# Designing a minibinder against archaeal riboflavin synthase

Target, riboflavin synthase: MGKQVKVGIVDTMFARADMASFAIDEISRRFPGTQIVRSTVPGVKDLAIGCCLLDRKEKPDVLLALGMVGKEPIDTQCGHEASLGIQMAKMKLGKHIVEVFVHEFEGKDEADLHSIFEDRTRKHAANAVLLVSSPEELTKRAGTGVRQGRQDAGRIKKR

Starting binder, 90 residues: SDKIEQYIEEFLEEAEAEGFTEEEVEEVIEEMAEEIRVQLQEVEDYFASKEDPDSPEVQEEKEEFLEDVVEILLVIILARLRAKRAAAEQ

Modelled complex:
């Protein structure tokens, strides 16, 4: 069996954009031959276990955990809990789970929010593949201030 | 399993050391009961779908996986306890 990168994507029903479609399109375009497997869970607090189960089922080389955090204060706490679960899951699996969260309040309007969903998801999806296939490409970009879903900040200048 | 019981005991000791009462712990677990049930059901469904799910091999895999799931859930419950305390002090 030939070696190719296998990406596992876990997304949520709760997200107001099809984040997995952005990730799949970016990976397919930039990294042809990448195998993609996908599972969908109800919300962000299900992502950690969803990643663990998808890992057992499909054994991907890297995972993406895609979700939206709602705008109510309780939703912010759910996002923190989800992120904590994802961090524990990646340690238990011994592989990268790249978390892609968009908070609903980040967008000024729905068009802006959609742009944030797309940009952040595409950039993280590309990085997920590079973590496994070409980590030197990430090293070339170290310290450049590239942002996910926002305008790049650029390098900090000494002067 | 014995490891799950150990994780629960360690969680309870940590919660007590941080000053959470049994009632506060029970309240948070009750609030989270449905999401805990759904997540454990997903695990049950996954292992029930395996070829020969009652085999000793599959049951051992399930037990090991549940130990990890319980450990993660207990960390999250403690995080919720801390968040509720922080909100109450506000």
């Amino acid at each position: 069996m030939g070696k190719q990168v296998k990406v596992g994507i876990v997304d949520t029903m709760f997200a107001r954009a099809d984040m997995a479609s952005f990730a799949i399109d970016e990976i397919s375009r930039r990294f042809p031959g990448t195998q993609i497997v996908r599972s969908t869970v109800p919300g962000v607090k299900d992502l950690a276990i969803g990643c663990c189960l998808l890992d057992r089922k499909e054994k991907p080389d890297v995972l993406l955990a895609l979700g939206m955090v709602g705008k109510e204060p309780i939703d912010t706490q759910c996002g923190h809990e989800a992120s904590l679960g994802i961090q524990m899951a990646k340690m238990k699996l011994g592989k990268h789970i790249v978390e892609v969260f968009v908070h609903e309040f980040e967008g000024k309007d729905e068009a802006d929010l959609h742009s944030i969903f797309e940009d952040r998801t595409r950039k993280h999806a590309a990085n997920a593949v590079l973590l496994v296939s070409s980590p030197e490409e990430l090293t070339k970009r170290a310290g450049t201030g590239v942002r996910q879903g926002r305008q790049d900040a650029g390098r900090i200048k000494k002067r | 399993s014995d490891k799950i019981e150990q994780y629960i005991e360690e969680f309870l000791e940590e919660a007590e050391a941080e000053g959470f009462t049994e009632e506060e712990v029970e309240e948070v677990i009750e609030e989270m009961a449905e999401e805990i049930r759904v997540q454990l059901q997903e695990v049950e469904d996954y292992f029930a779908s395996k070829e020969d799910p009652d085999s000793p091999e599959v049951q051992e895999e399930k037990e090991e996986f549940l130990e990890d799931v319980v450990e993660i859930l207990l960390v999250i419950i403690l995080a919720r306890l801390r968040a509720k305390r922080a909100a109450a002090e506000q």

The site is mostly helical. One stretch of the target presents Ile49, Cys52 and Leu53 among the charged Lys45, Asp46, Arg56 and Lys57, and another runs from Gln77 and Glu81 through Leu84 and Met88 to Lys92. The binder meets them with its second and third helices.

All structures and binding effects here are computed, and only experiments could confirm them. Each round mutates the template, meaning the best design so far.

## The third helix and the charged rim

Q: The binder's Ile76 rests against the target's Glu81. What does I76M do?

A: The design is predicted to bind far better and becomes the template. Met76 still touches Glu81, while the binder's Gln39, Leu73 and Ala79 gain contacts with the target's Asp46, Ile49 and Gln77, respectively. A flexible, unbranched side chain may let both helices settle closer.

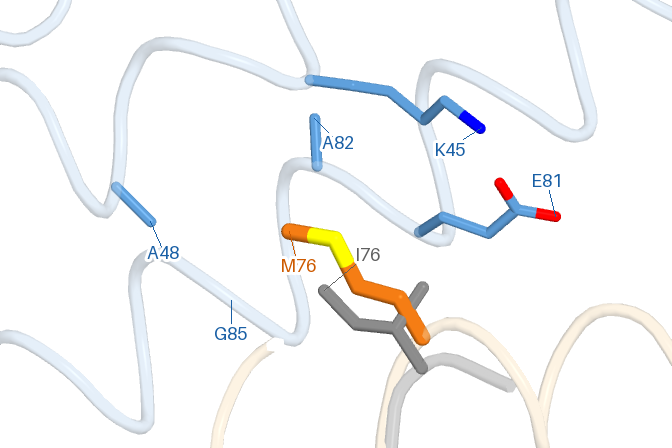
I76M near target Lys45, Glu81 and Gly85, with the old side chain gray, the new one orange and target residues blue. Only one of the repeated predictions is pictured each time, with dashes for its possible hydrogen bonds; the text goes by what most predictions agree on, which may be fewer bonds.

Q: Binder Ile72 packs against target Met88 and Lys92, and Ala79 makes a backbone hydrogen bond to target Gln77. How does I72T/A79D fare?

A: It is expected to be a much weaker binder. Thr72 keeps Met88 but loses Lys92. Asp79 hydrogen-bonds to target Gln77 and His80, yet brings negative charge close to Glu81. Repulsion, reduced hydrophobic packing or both could be responsible.

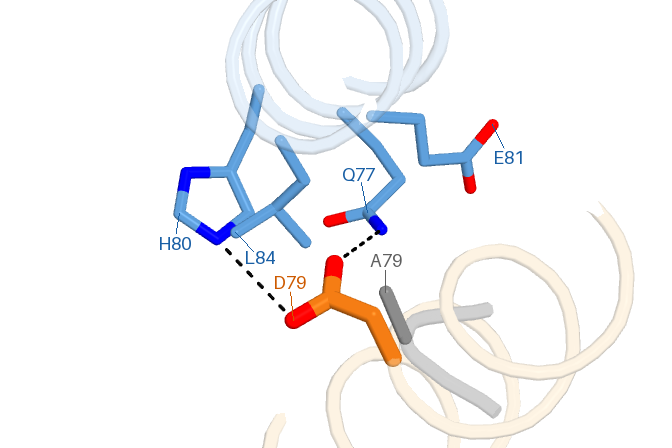
A79D beside target Gln77, His80, Glu81 and Leu84.

Q: Binder Glu42 grazes target Pro42 and Leu53, while Glu61 and Asp68 form salt bridges with target Arg56 and Lys92. What follows from E42D/E61R/D68Q?

A: The predicted effect is strongly negative. No reliable binding pose emerges, so there are no new contacts to read. Giving up both salt bridges at once is a plausible cause, but no single mutation can be blamed.

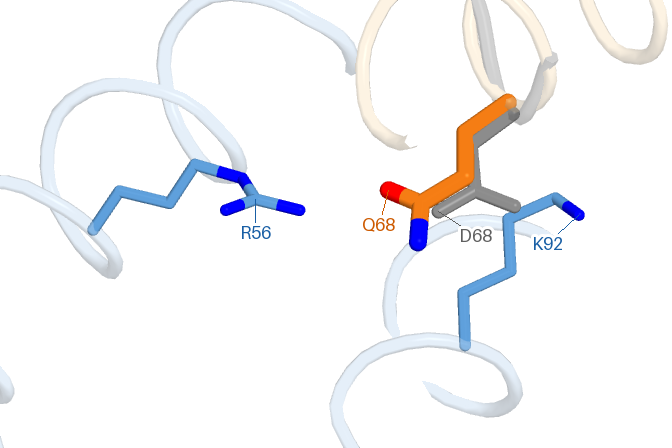
D68Q near target Arg56 and Lys92, with the variant laid onto the earlier design's pose.

Q: Binder Val38 has no consistent target contact, and Glu71 touches target Met88 and pairs with Lys92. What about V38R/E71Q?

A: The pair is predicted to stabilize the complex and is carried forward. Arg38 reaches target Pro42 and forms a salt bridge with Asp46, while Gln71 trades its salt bridge with Lys92 for a hydrogen bond. The new charge pair probably helps, though neither mutation is tested alone.

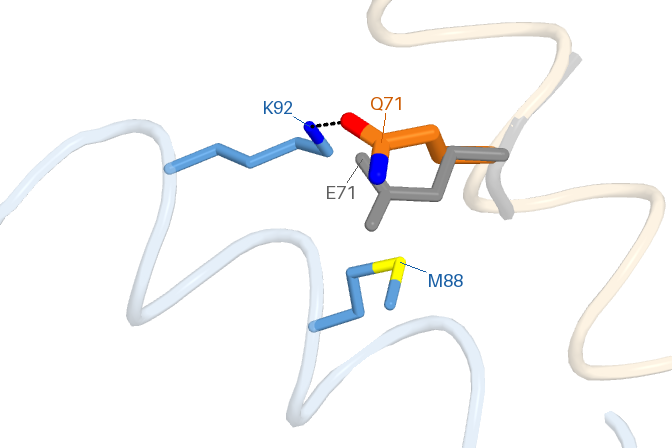
E71Q beside target Met88 and Lys92.

Q: Binder Arg80 forms a salt bridge with target Glu81 but also lies near the positive Lys45. How does R80F compare?

A: It is inferior by the score. Phe80 packs against Glu81 without pairing with its charge, and binder Glu35 loses its packing against Lys45. The salt bridge seems to be worth more than relief from the nearby like charge.

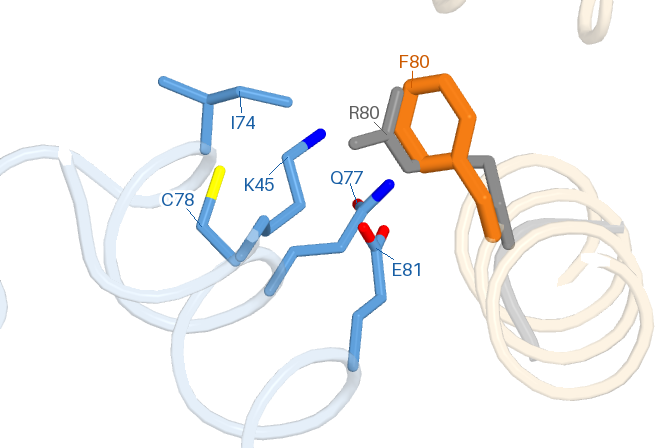
R80F among target Lys45, Gln77 and Glu81.

## Around the target's Asp46 and Ile49

Q: Binder Glu42 now lies against target Leu53. What happens with E42M?

A: Predicted binding is about the same, and the template stays. Met42 touches the same leucine and adds nothing else, which may be why a more hydrophobic side chain makes little difference here.

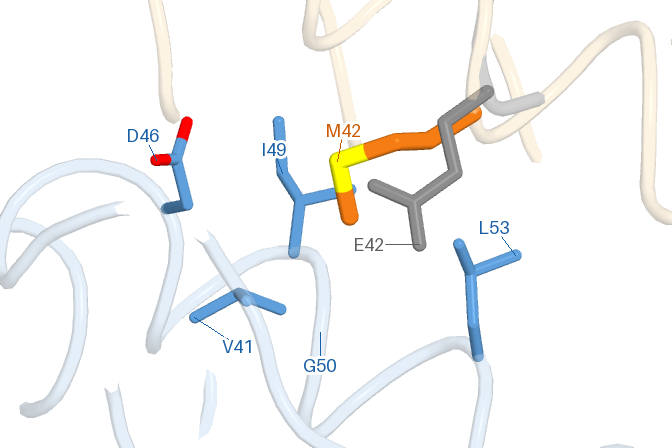
E42M near target Ile49, Gly50 and Leu53.

Q: Binder Gln39 contacts target Asp46 and Ile49, and Val69 also touches Ile49. What is the effect of Q39Y/V69Y?

A: The variant is predicted to bind far worse. Both tyrosines touch Ile49, and Tyr39 hydrogen-bonds to Asp46, but binder Glu35, Glu42 and Leu73 all lose packing contacts. Two large rings around one isoleucine may prop the surfaces apart.

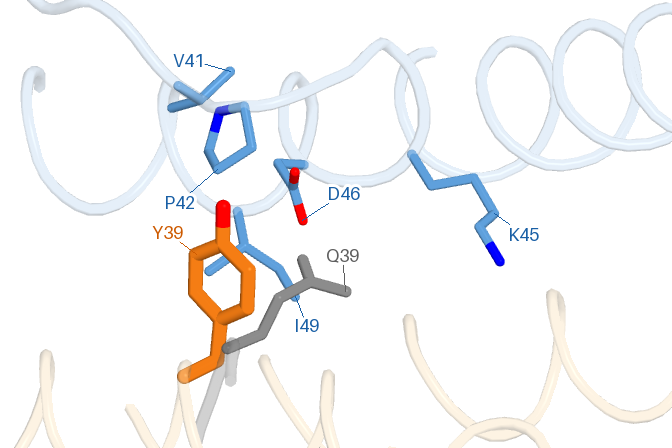
Q39Y beside target Lys45, Asp46 and Ile49.

Q: Binder Met32 only brushes target Lys45 and Glu81, Gln39 sits on Asp46 and Ile49, and Glu42 on Leu53. Where does M32L/Q39N/E42M lead?

A: This design is expected to be a stronger binder and becomes the template. Asn39 hydrogen-bonds to Asp46 while keeping Ile49, Met42 spans Ile49 and Leu53, and Leu32 remains marginal. Since E42M alone changed little, the gain probably needs another of the mutations. Perhaps the shorter Asn39 both suits Asp46 and leaves room for the methionine.

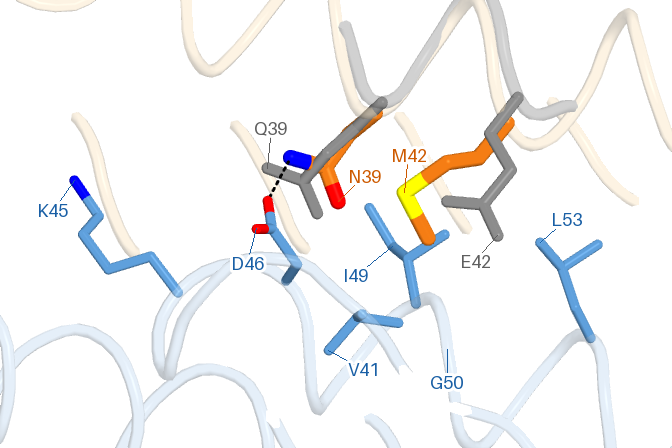
Q39N and E42M near target Asp46, Ile49 and Leu53.

## The hydrophobic middle and its edges

Q: Binder Ile72 nestles among target Gly85, Met88, Ala89 and Lys92. What does I72F bring?

A: It is predicted to destabilize the complex. Phe72 reaches target Cys52 but gives up Gly85 and Lys92, and its binder neighbors Gln71 and Leu73 lose packing too. Together with the earlier threonine variant, this suggests a hollow suited to a medium-sized aliphatic side chain.

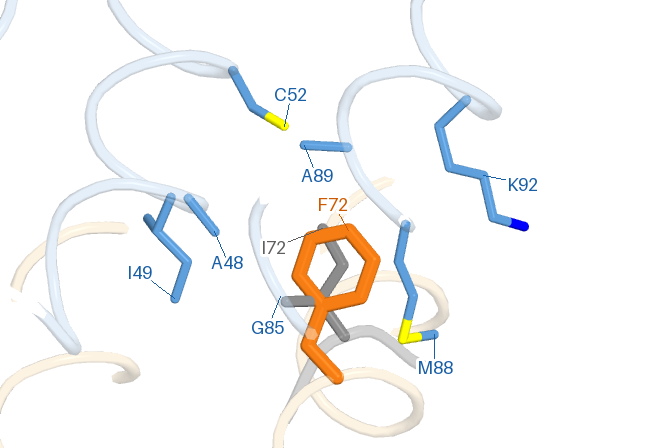
I72F among target Cys52, Gly85, Met88, Ala89 and Lys92.

Q: Binder Phe47 makes only glancing contact with target Arg56. How does F47E turn out?

A: The predicted effect is neutral, and the mutation is not kept. Glu47 finds no lasting partner despite the nearby arginine. Contacts elsewhere are both gained and lost, and may cancel out.

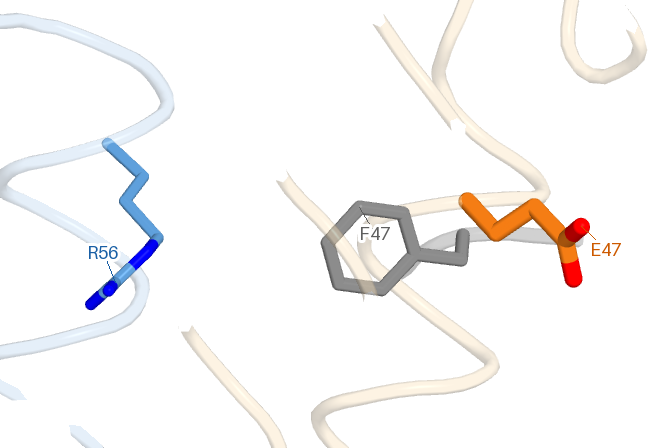
F47E near target Arg56.

Q: Binder Leu32 skims target Lys45, Arg38 touches Pro42 and pairs with Asp46, and Leu73 packs against Ile49. What comes of L32I/R38M/L73I?

A: The design is expected to be a weaker binder. Ile32 stays marginal, Met38 keeps Pro42 but cannot form the salt bridge, and Ile73 no longer holds Ile49. Binder Ile72 and Met76 also slip off target Gly85. Losing the charge pair, the packing or both could explain the drop.

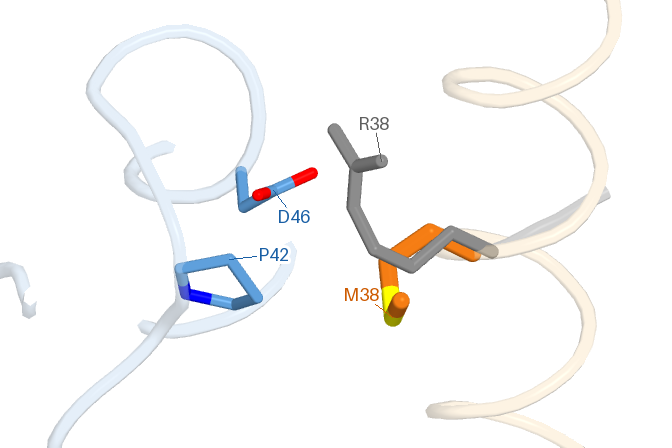
R38M beside target Pro42 and Asp46.

Q: Binder Val75 lies against target Leu84 and Met88. Does V75L change anything?

A: The score is essentially level, so valine stays. Leu75 touches the same two residues, suggesting that this patch accepts either aliphatic side chain without rewarding the extra carbon.

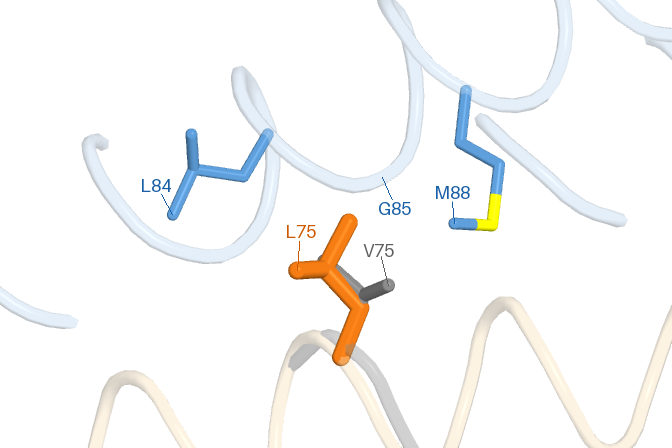
V75L beside target Leu84, Gly85 and Met88.

## Around the target's Lys45 and Arg56

Q: Binder Glu35 packs and forms a salt bridge with target Lys45, while Glu61 now hardly reaches Arg56. What does E35D/E61K do?

A: It is predicted to bind about as well as the template, which stays. Asp35 keeps the salt bridge with less packing, and Lys61 remains at the fringe. Charge seems to matter more than length at position 35, and position 61 tolerates a charge reversal in this setting.

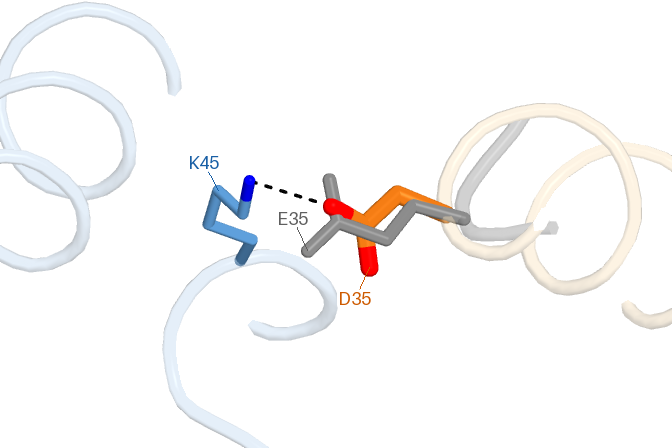
E35D beside target Lys45.

Q: Binder Phe47 and Glu61 each just graze target Arg56. How does F47W/E61Q compare?

A: Predicted stability hardly changes, and neither mutation is adopted. Trp47 does pack against Arg56, Gln61 stays peripheral, and binder Met76 loses target Gly85. An added contact at this edge appears to be worth little.

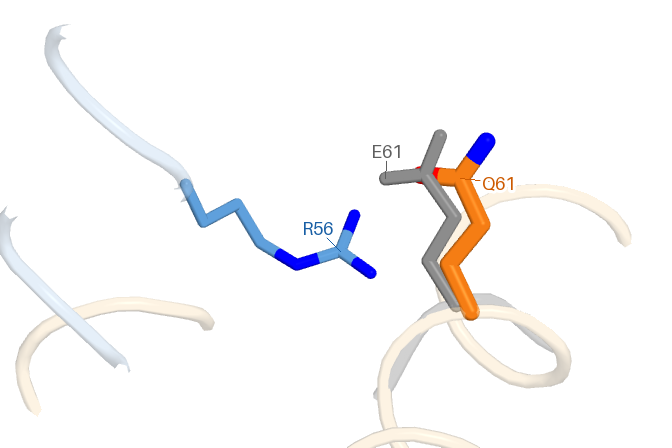
E61Q near target Arg56.

Q: Binder Phe65 covers target Cys52, Leu53 and Arg56, and Leu73 touches Ile49. What is the result of F65W/L73M?

A: The pair is inferior by the score. Trp65 retains all three partners, but Met73 leaves Ile49 and only brushes target Lys45. Binder Ile72 and Met76 lose Gly85 as well, so the central packing may have loosened.

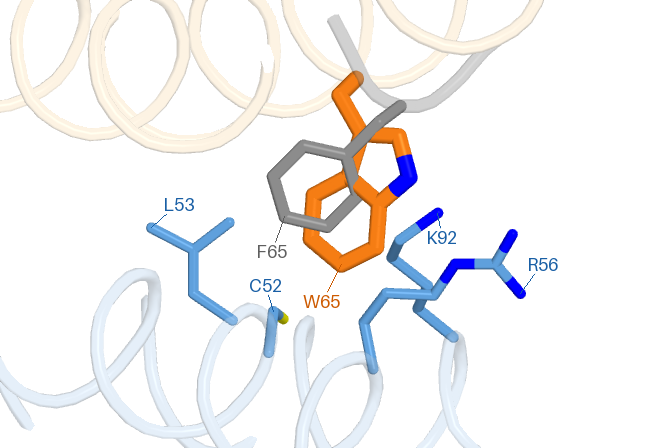
F65W near target Cys52, Leu53, Arg56 and Lys92.

Q: What about F65W alone, starting again from binder Phe65 on target Cys52, Leu53 and Arg56?

A: This variant is predicted to bind worse, so the tryptophan is unfavorable by itself. Here it keeps Cys52 and Arg56 but loses Leu53. The larger ring probably fits this surface less well, even when it reaches the same partners, as in the previous round.

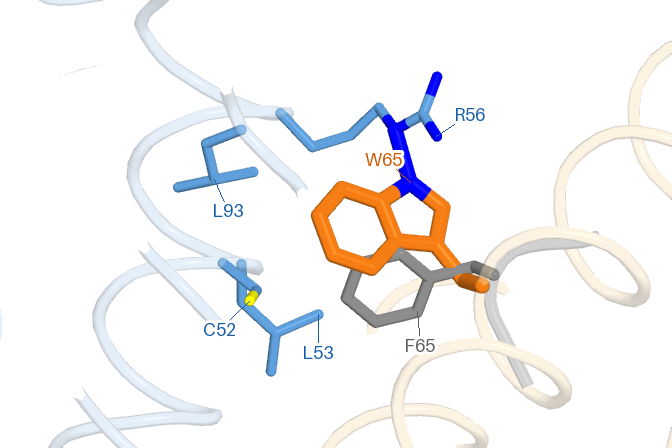
F65W near target Cys52, Leu53, Arg56 and Leu93.

Q: Binder Phe65 sits on that same patch, Asp68 pairs with target Lys92, and Ala79 lightly touches Gln77, Glu81 and Leu84. How does F65Y/D68S/A79S fare?

A: The predicted effect is negative. Tyr65 hydrogen-bonds to the target backbone at Cys52 and Leu53 but loses Arg56. Ser79 hydrogen-bonds to Gln77, and Ser68 touches Lys92 without a salt bridge. The new bonds apparently cannot repay the lost charge pair and packing, including binder Ile72's hold on target Gly85 and Ala89.

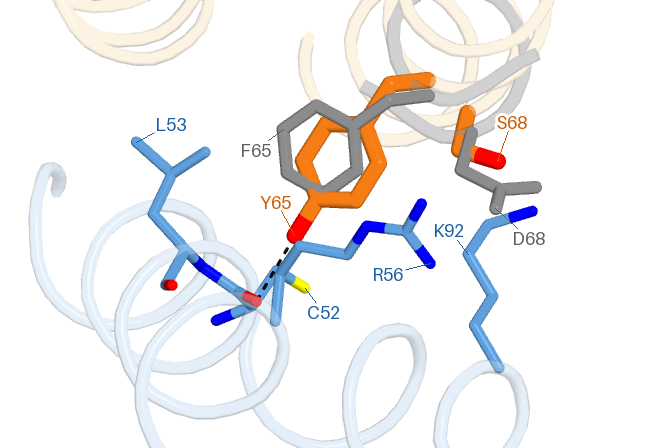
F65Y and D68S near target Cys52, Leu53, Arg56 and Lys92.

## The whole interface

The best design comes from round 8 and carries M32L/V38R/Q39N/E42M/E71Q/I76M. It is predicted to bind far better than the starting binder, with a confidently modelled interface.

Final binder: SDKIEQYIEEFLEEAEAEGFTEEEVEEVIEELAEEIRRNLQMVEDYFASKEDPDSPEVQEEKEEFLEDVVQILLVMILARLRAKRAAAEQ

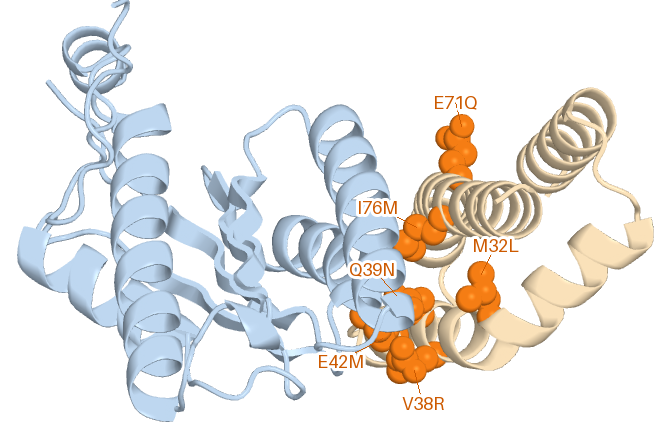
The final complex, with the target pale blue, the binder pale orange and side chains that differ from the start as orange spheres.

The predictions favor a closely fitted hydrophobic middle. Binder Met42, Val69 and Leu73 surround target Ile49, while Tyr46 and Phe65 cover Leu53 and Arg56. Medium-sized aliphatic residues at binder positions 72 and 75 suit the surface around target Met88. Flexible Met76, the only single mutation with a predicted gain, lies over target Glu81 and Gly85.

Around that middle, the predictions favor complementary charges: acidic binder residues at 35 and 68 for target Lys45 and Lys92, and arginines at 38 and 80 for target Asp46 and Glu81. Neutral amides at binder positions 39 and 71 supply hydrogen bonds to Asp46 and Lys92, while positions 47 and 61 tolerate variety in the later template.

The predictions count against tryptophan at binder position 65, phenylalanine at 72 or 80, and paired tyrosines at 39 and 69. Less certainly, since these changes only come in combinations, they discourage replacing the binder's Arg38, Asp68 or Leu73, or adding an acid at 79 beside the target's Glu81.